Designing a minibinder against a glycosyl hydrolase

The target is a glycosyl hydrolase from Pseudomonadota, possibly one domain of it. Its site is a surface of loops and strands where hydrophobic patches lie among charged side chains.

Target sequence: MLVAGLSLAHSALAGVNAFDYRLGATSVSEDQYQIVIHAQPAVTVAILPGGRPWPALSLDEAGRIYAGGTVIDGATGRVVSRADAALALPHGVEVAVLDERYRFRRGGKECSLSPRQLHLDAKKSALDALKDANLVLTSASDTLLALVTRFGADGAVADYLVERIDIARCRVVAPQRLGNPDLLVELAHSERGGWWITGSVEQTLLRSSDGRRWRKVNLPAGLSSLVSAHVVNEREIWLAAALPQGDGPSPHLLVYSDDGGKRWRNLKANDPLLARLPAAWLEGQKRRTP

Starting binder, 87 residues: MSEIIKAIADILIKILKQMKIQGFDDELLEAIKEILEFIKTKKKDDKDFREELKELLEKLKEVLERNDGPSFEDFIEILESLIKKLD

Predicted structure:
């Protein structure tokens, strides 16, 4: 299997929005209008509508590149399909925006839902409704969740919904309201840790074993923000956090609990516990663009 | 006004997501917090609402420009548009 390492190369020139990505022997370049795939026997092209798509890139277990709404075979560069948007999620889930609906697919099962069925603005195109709700999706082996931002009449965030999407029955199961505890930005899952949601502004971590009942985890005092969390199991929680800074950029640190968030300790950069982190999550916390 | 505020919330979420990729910046987070607190607490029919919001968006734009990241260029363009709509 080609292990795709996605590396970003950015032009330093003002006004240039081109990116280069590398996925094994295949390279991908991007600007504000197109993504170009350089594979053997090399060829090309996803046309982007103005502005960057949601999501920009994702990869599935079969080595397909999801670029805007275009799905590309990573080994050949050949276009496999096109949609208004497309996204690969864990556990073999594919999402596409097609025909003003949201198509969810896993294995041989497929489900198409409308914006109204996801509690999105049905007066907008399916793509715009998804973008306006800042929809975040992720999946477990048997469950697909969506985090939906809801706005009030004044335009401010009113609350958040967590929706369970049942692909087999093709419906949204009873949404759970979370209120507006923070600006919620991350929805994630791990096999042994269940689900979690983070908010950075008020330093929120919510977790759930089943995606229905959510509990707030008490976080250590003295953080300026919660950057990200990774929940390994019922007891082990990792935080990437920023410390308060009077001036200038906040330093980041890794914070760990082995008792479900009752006690926390800060980790030094060379702590042997770092070997227990998923490599991809840890590298994501270290990455910087100069 | 309500569409502008919604667009502001949208871009703040996207900026936070980008910071998770390239690293959090305390100035940027503080600028975001100021905008969110302003929208939460200031009456939208106050005569100074538009001008104060515009000032906060200009501050956020300046912080983004100093971060020197090509990933922020689209956000800067969106902010310029929103600032102009508040004129």
């Amino acid at each position: 299997m080609l292990v795709a390492g996605l590396s970003l190369a950015h032009s330093a020139l003002a006004g240039v929005n081109a990116f280069d990505y590398r996925l094994g022997a295949t390279s991908v370049s991007e600007d504000q209008y197109q993504i170009v795939i350089h594979a053997q026997p090399a060829v090309t092209v996803a046309i982007l509508p103005g502005g960057r798509p949601w999501p920009a890139l994702s990869l599935d277990e079969a080595g397909r590149i999801y670029a805007g709404g275009t799905v590309i075979d990573g080994a050949t560069g050949r276009v496999v399909s096109r949609a208004d948007a497309a996204l690969a999620l864990p556990h073999g889930v594919e999402v596409a925006v097609l025909d003003e609906r949201y198509r969810f697919r896993r294995g041989g099962k497929e489900c198409s839902l409308s914006p109204r069925q996801l509690h999105l603005d049905a007066k907008k195109s399916a793509l715009d409704a998804l973008k306006d709700a800042n929809l975040v999706l992720t999946s477990a082996s048997d469950t697909l969740l969506a985090l939906v931002t809801r706005f009030g009449a004044d335009g401010a965030v009113a609350d958040y919904l967590v929706e369970r999407i049942d692909i087999a029955r093709c419906r949204v199961v009873a949404p759970q309201r979370l209120g507006n505890p923070d600006l919620l930005v991350e929805l994630a899952h791990s096999e042994r840790g269940g689900w979690w949601i983070t908010g950075s502004v008020e330093q929120t971590l919510l977790r759930s074993s089943d995606g229905r009942r959510w509990r707030k985890v008490n976080l250590p005092a003295g953080l300026s923000s919660l950057v990200s969390a990774h929940v390994v199991n019922e007891r082990e929680i990792w935080l990437a956090a920023a410390l308060p800074q009077g001036d200038g950029p906040s330093p980041h640190l890794l914070v760990y609990s082995d008792d479900g968030g009752k006690r926390w300790r800060n980790l030094k950069a060379n702590d042997p516990l770092l070997a227990r982190l998923p490599a991809a999550w840890l590298e994501g916390q270290k990455r910087r663009t100069p | 006004m309500s569409e502008i505020i919604k667009a502001i919330a949208d871009i703040l979420i996207k900026i936070l997501k980008q910071m998770k990729i390239q690293g959090f910046d305390d100035e940027l987070l503080e600028a975001i917090k100021e905008i969110l607190e302003f929208i939460k607490t200031k009456k939208k029919d106050d005569k100074d609402f538009r001008e104060e919001l515009k000032e906060l968006l200009e501050k956020l734009k300046e912080v983004l420009e100093r971060n020197d990241g090509p990933s922020f260029e689209d956000f800067i363009e969106i902010l310029e548009s929103l600032i102009k709509k508040l004129d």

All structures and outcomes here are model predictions, and experiments might show something different. Each trial makes changes to the parent sequence, the best binder so far, and is compared with it.

1. Q: Binder Lys6 forms a salt bridge with target Asp132, and binder Asp10 hydrogen-bonds to target Asn134. Could K6I and D10Y strengthen binding? A: No, predicted binding is far worse, and the parent sequence stays. No reliable pose emerges. Losing both polar links may be responsible, but the changes cannot be separated.

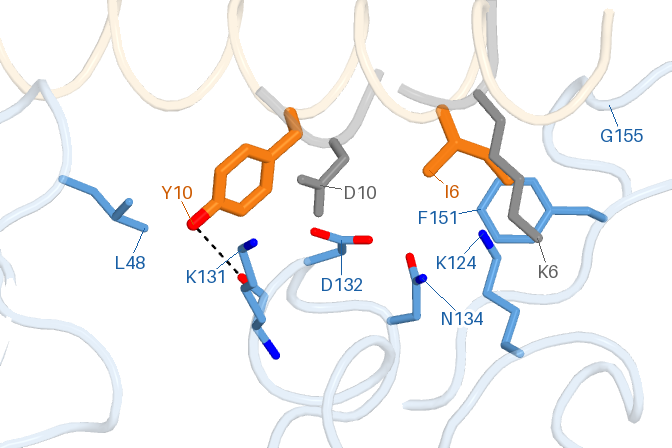
K6I and D10Y near target Asp132, Asn134 and Phe151, with old side chains gray, new ones orange and target residues blue. Dashes in these pictures mark polar contacts in a single prediction; the text goes by what most predictions agree on, which may be fewer bonds.

2. Q: Binder Ser2 touches target Asp154, Lys20 pairs with target Glu186, Ile21 grazes target Arg287, and Asp26 hydrogen-bonds to target Ser250. Are S2A, K20R, I21E and D26Q likely to harm binding? A: No, the predicted benefit is large, and all four carry forward. Ala2 still touches Asp154, Glu21 makes no lasting contact, and Gln26 hydrogen-bonds to target Ser224. Arg20 keeps the salt bridge and lies against target Val227. Its broader charged group may fit better, though no single change can be credited.

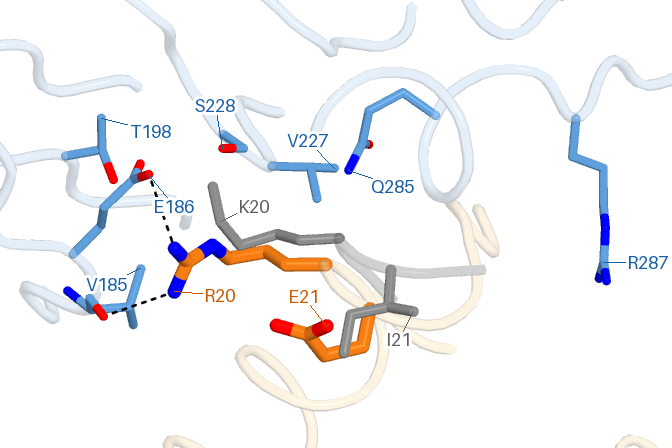
K20R and I21E near target Glu186, Val227 and Arg287.

3. Q: Binder Gly23 has no lasting contact, while Phe24 rests on target Ser225, Val227, Ala242 and His252. What is the call on G23T and F24M: keep, cut or indifferent? A: Cut; predicted binding worsens. Thr23 reaches target Pro249 and Ser250, while Met24 keeps the patch except for His252. Threonine may restrict a loop that glycine leaves flexible.

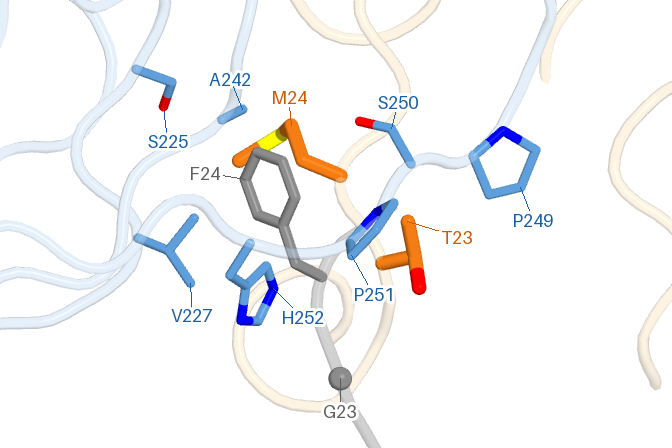
G23T and F24M near target Val227, Ser250 and His252.

4. Q: Binder Ala2 touches target Asp154, and Lys17 touches target Ala133. Will A2Q and K17M let the binder engage more strongly? A: No, less strongly in the model, so both are dropped. Gln2 adds target Ala153, Met17 moves to target Val185, and the binder shifts, taking Phe24 off target His252. The new contacts may not repay that displacement.

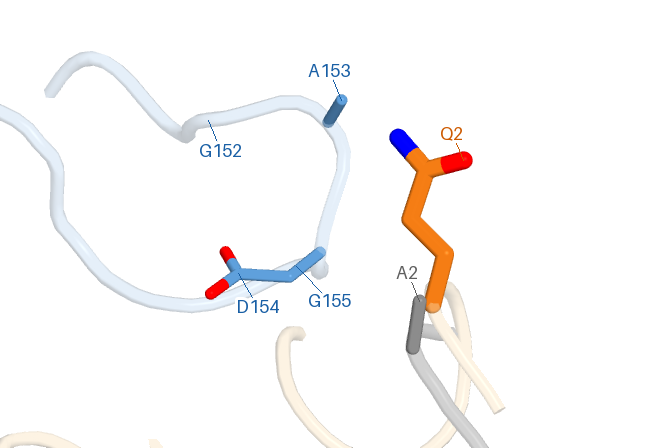
A2Q near target Ala153 and Asp154.

5. Q: Binder Asp10 pairs with target Lys124 and hydrogen-bonds to target Asn134, but sits near negatively charged target Asp132. Binder Lys40 has no steady partner. Could D10E and K40E boost binding? A: No, they are expected to reduce it sharply and are discarded. The model finds no dependable pose. Both changes could increase repulsion from acidic target residues, but this is conjecture.

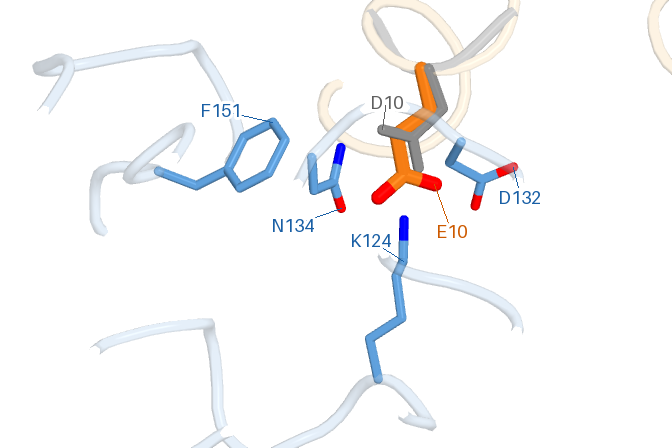
D10E beside target Lys124, Asp132 and Asn134.

6. Q: Binder Leu16 lies on target Leu183 and Val185, and Phe24 covers the patch around target Val227. Are L16F and F24L likely to be harmful? A: Yes, predicted binding is far worse, and neither is kept. Phe16 trades Leu183 for target Ser200, and Leu24 retains only target Ala242. A bulkier residue at 16 may keep the neighboring loop from settling.

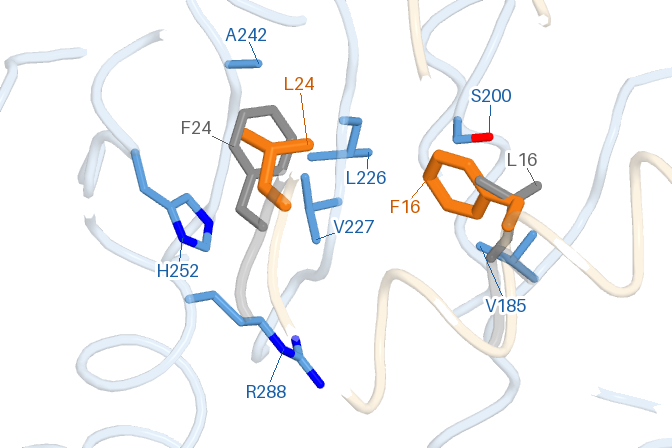
L16F and F24L near target Val185, Ser200 and Ala242.

7. Q: Binder Glu3 only brushes target Lys123, and Leu16 lies on target Leu183 and Val185. Should E3R with L16F be kept or cut? A: Cut; modelled binding worsens. Arg3 finds no steady partner. Phe16 adds target Ser200 and Val201, but binder Phe24 loses target His252. Two setbacks involving L16F suggest crowding, although it is never tested alone.

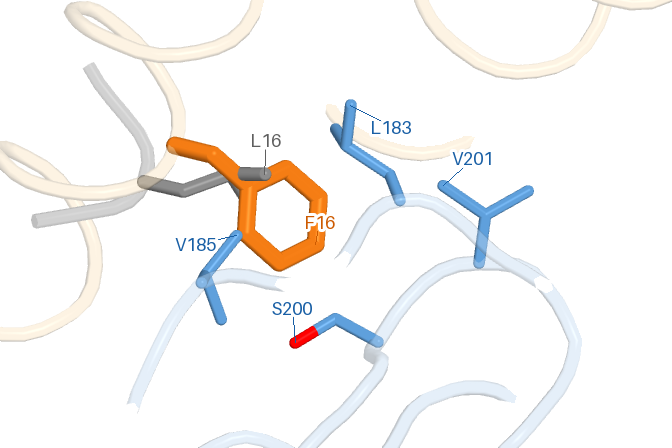
L16F near target Leu183, Val185, Ser200 and Val201.

8. Q: Binder Asp10 pairs with target Lys124, Arg20 pairs with target Glu186, and Gln22 and Asp25 lack steady contacts. Will D10R, R20M, Q22S and D25S tighten engagement? A: No, it is predicted to weaken, so the parent sequence stands. The binder shifts, Arg10 rests on target Asp132 without a salt bridge, Met20 lies on target Val185 and Val227, and neither serine engages. Losing both charge pairs is a plausible cause.

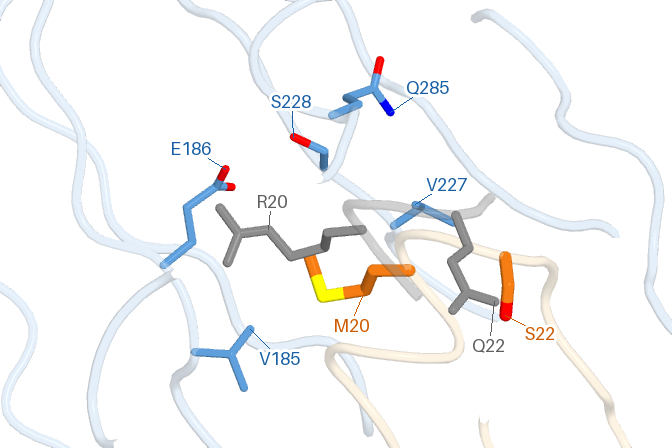
R20M and Q22S near target Val185, Glu186 and Val227.

9. Q: Binder Glu3 brushes target Lys123, and Lys40 has no lasting contact. Could E3L and K40N improve binding? A: No, a large loss is predicted, and both are rejected. Leu3 has no steady partner, and Asn40 grazes target Ala156. The pose moves, pulling binder Phe24 off target Ser225 and Val227. The changed residues' own contacts do not explain this.

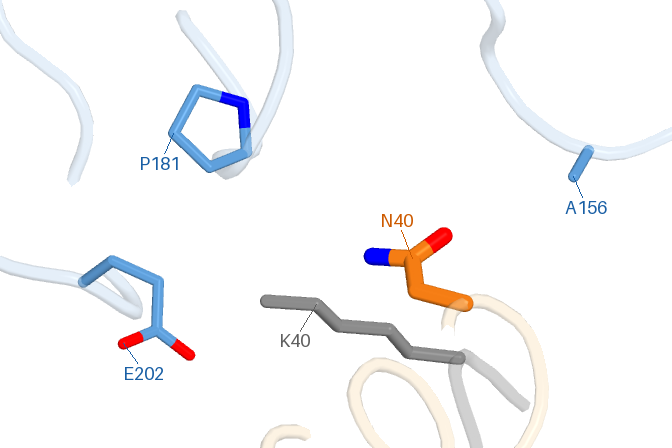
K40N near target Ala156, Pro181 and Glu202.

10. Q: Binder Asp10 sits by target Lys124, Asp132 and Asn134, while Leu36 rests on target Leu183 and Val201. Are D10I and L36R likely to hurt binding? A: No, the computed gain is large, and both join the parent sequence. In a shifted pose, Ile10 lies against Asp132 and target Phe151. Arg36 stays on Leu183, hydrogen-bonds to target Asn180 and forms a salt bridge with target Glu202. Relieving repulsion at 10 and adding a charge pair at 36 may both help.

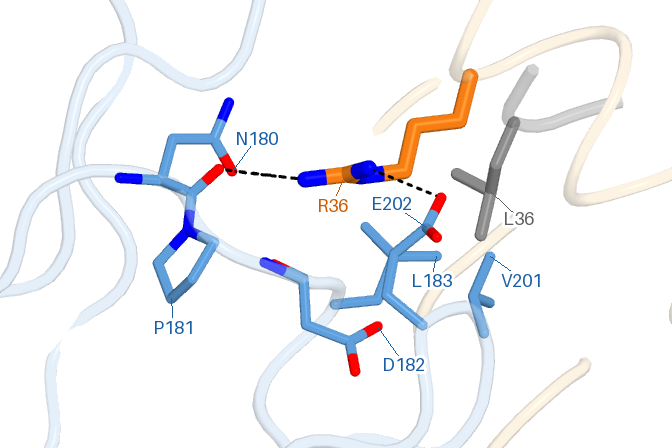
L36R near target Asn180, Asp182, Leu183 and Glu202.

11. Q: Binder Ile13 touches target Asn134 and Leu183, and Lys33 touches target Val201. Binder Arg20 and Arg36 pair with target Glu186 and Glu202, respectively. Keep or cut I13K, R20K, K33R and R36N? A: Indifferent; predicted binding is about level, and the parent sequence stays. The pose shifts and both salt bridges go, though Lys20 still hydrogen-bonds to target Ser200 and Asn36 touches Leu183. Lys13 and Arg33 gain hydrogen bonds to the target backbone, which may compensate.

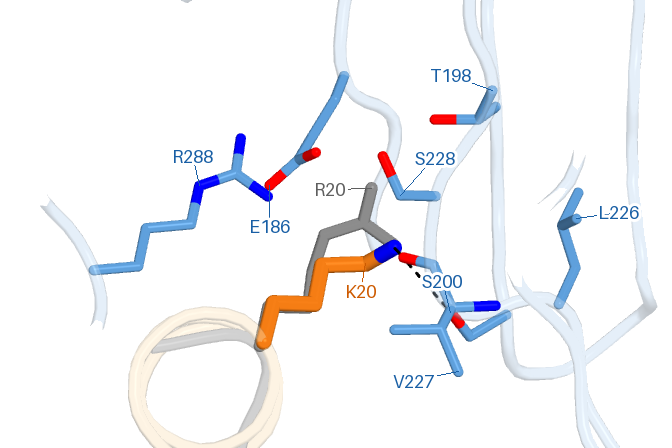
R20K near target Glu186, Ser200 and Val227.

12. Q: Binder Ile13 touches target Leu183, and Arg20 bonds to target Glu186, Thr198, Ser200 and Val227. Binder Gln22 grazes target Arg288, and Leu29 rests on target Val201 and Ser225. Will I13F, R20A, Q22L and L29N give a stronger hold? A: No, a far weaker one is predicted, and none is retained. The binder shifts, Phe13 touches only target Ala133, Ala20 and Leu22 hardly reach the target, and Asn29 disengages. Losing hydrophobic contacts and the polar network together probably explains the drop.

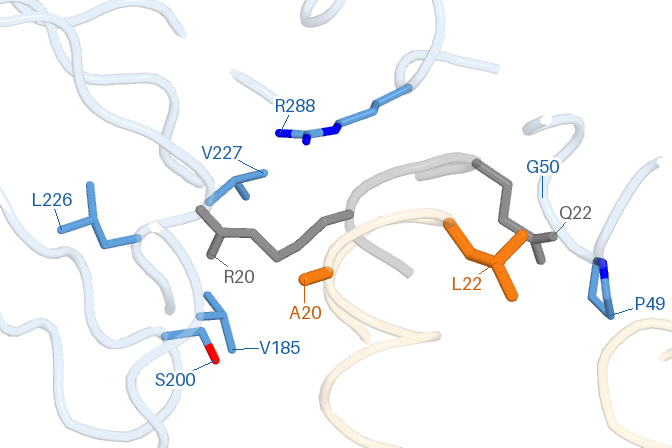
R20A and Q22L near target Ser200, Val227 and Arg288.

13. Q: Binder Ile10 lies against target Asp132 and Phe151, while Glu21 skims target Arg52 and Arg288. Could I10W and E21V boost binding? A: No, they are expected to reduce it and are dropped. Trp10 merely grazes target Pro49, Arg52 and Lys131, and Val21 skims Arg288. Tryptophan may be too large for the space isoleucine fills.

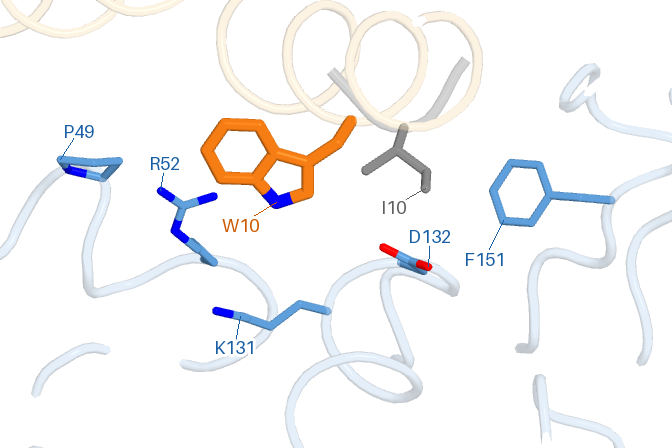
I10W near target Pro49, Lys131, Asp132 and Phe151.

14. Q: Binder Leu16 contacts target Leu183, Val185 and Ser200, and Phe24 contacts target Ser200, Ser225 and Val227. Are L16V and F24I likely to be harmful? A: No, predicted binding improves, and both carry forward. Val16 makes only light contact, Ile24 covers target Ser225, Val227 and Ala242, and binder Lys33 gains a salt bridge with target Glu202. The smaller pair may let the binder seat better.

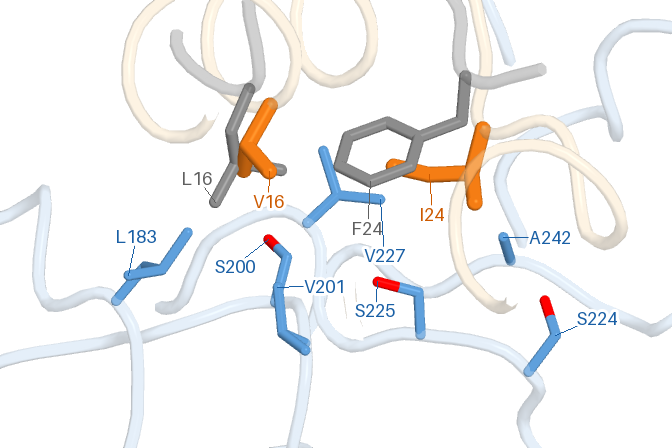
L16V and F24I near target Leu183, Ser225, Val227 and Ala242.

15. Q: Binder Gln22 grazes target Arg288, and Asp74 hydrogen-bonds to the backbone of target Gly50. What is the call on Q22A and D74Y? A: Indifferent; computed binding is roughly flat, so the parent sequence stays. Ala22 has no steady contact, and Tyr74 rests on target Pro49. One peripheral contact seems to replace another.

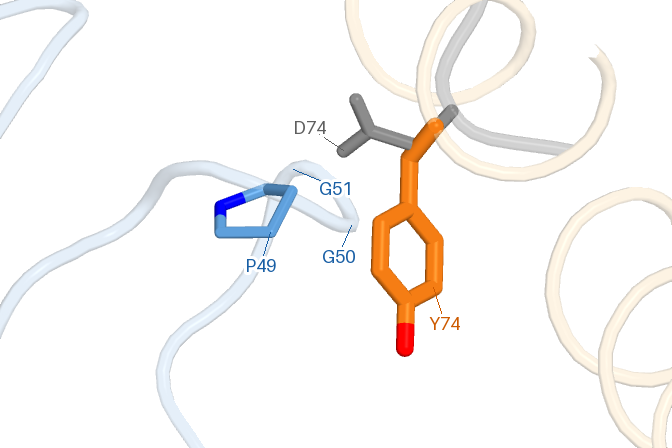
D74Y near target Pro49, Gly50 and Gly51.

The best design comes from trial 14 and is predicted to bind far better than the start, with a confidently modelled interface. It carries S2A, D10I, L16V, K20R, I21E, F24I, D26Q and L36R.

Final sequence: MAEIIKAIAIILIKIVKQMREQGIDQELLEAIKEIREFIKTKKKDDKDFREELKELLEKLKEVLERNDGPSFEDFIEILESLIKKLD

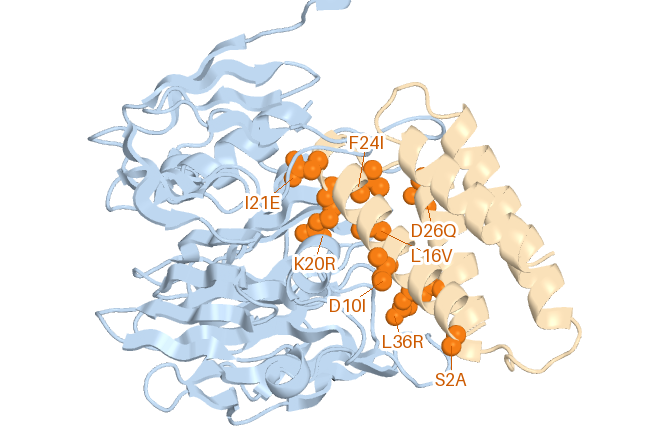
The final complex, with the target pale blue, the binder pale orange and side chains that differ from the start as orange spheres.

The predictions favor long, positively charged binder side chains facing the target's acids: Arg20 at Glu186, Lys33 and Arg36 at Glu202, and lysines at 6, 14 and 44 by Asp121, Asp132 and Asp154. Other hydrogen bonds may substitute for some of these pairs. They also favor moderately sized hydrophobic residues: binder Ile10 on target Phe151, Ile13 on target Leu183, Ile24 on target Val227 and Ala242, and Leu29 on target Val201, with a compact valine at 16.

The modelled results argue against aromatic or charged residues at binder position 10, phenylalanine at 13 or 16, a nonpolar residue at 20, and removing the lysine at 40. Because every trial combines changes, these preferences remain inferences about individual positions.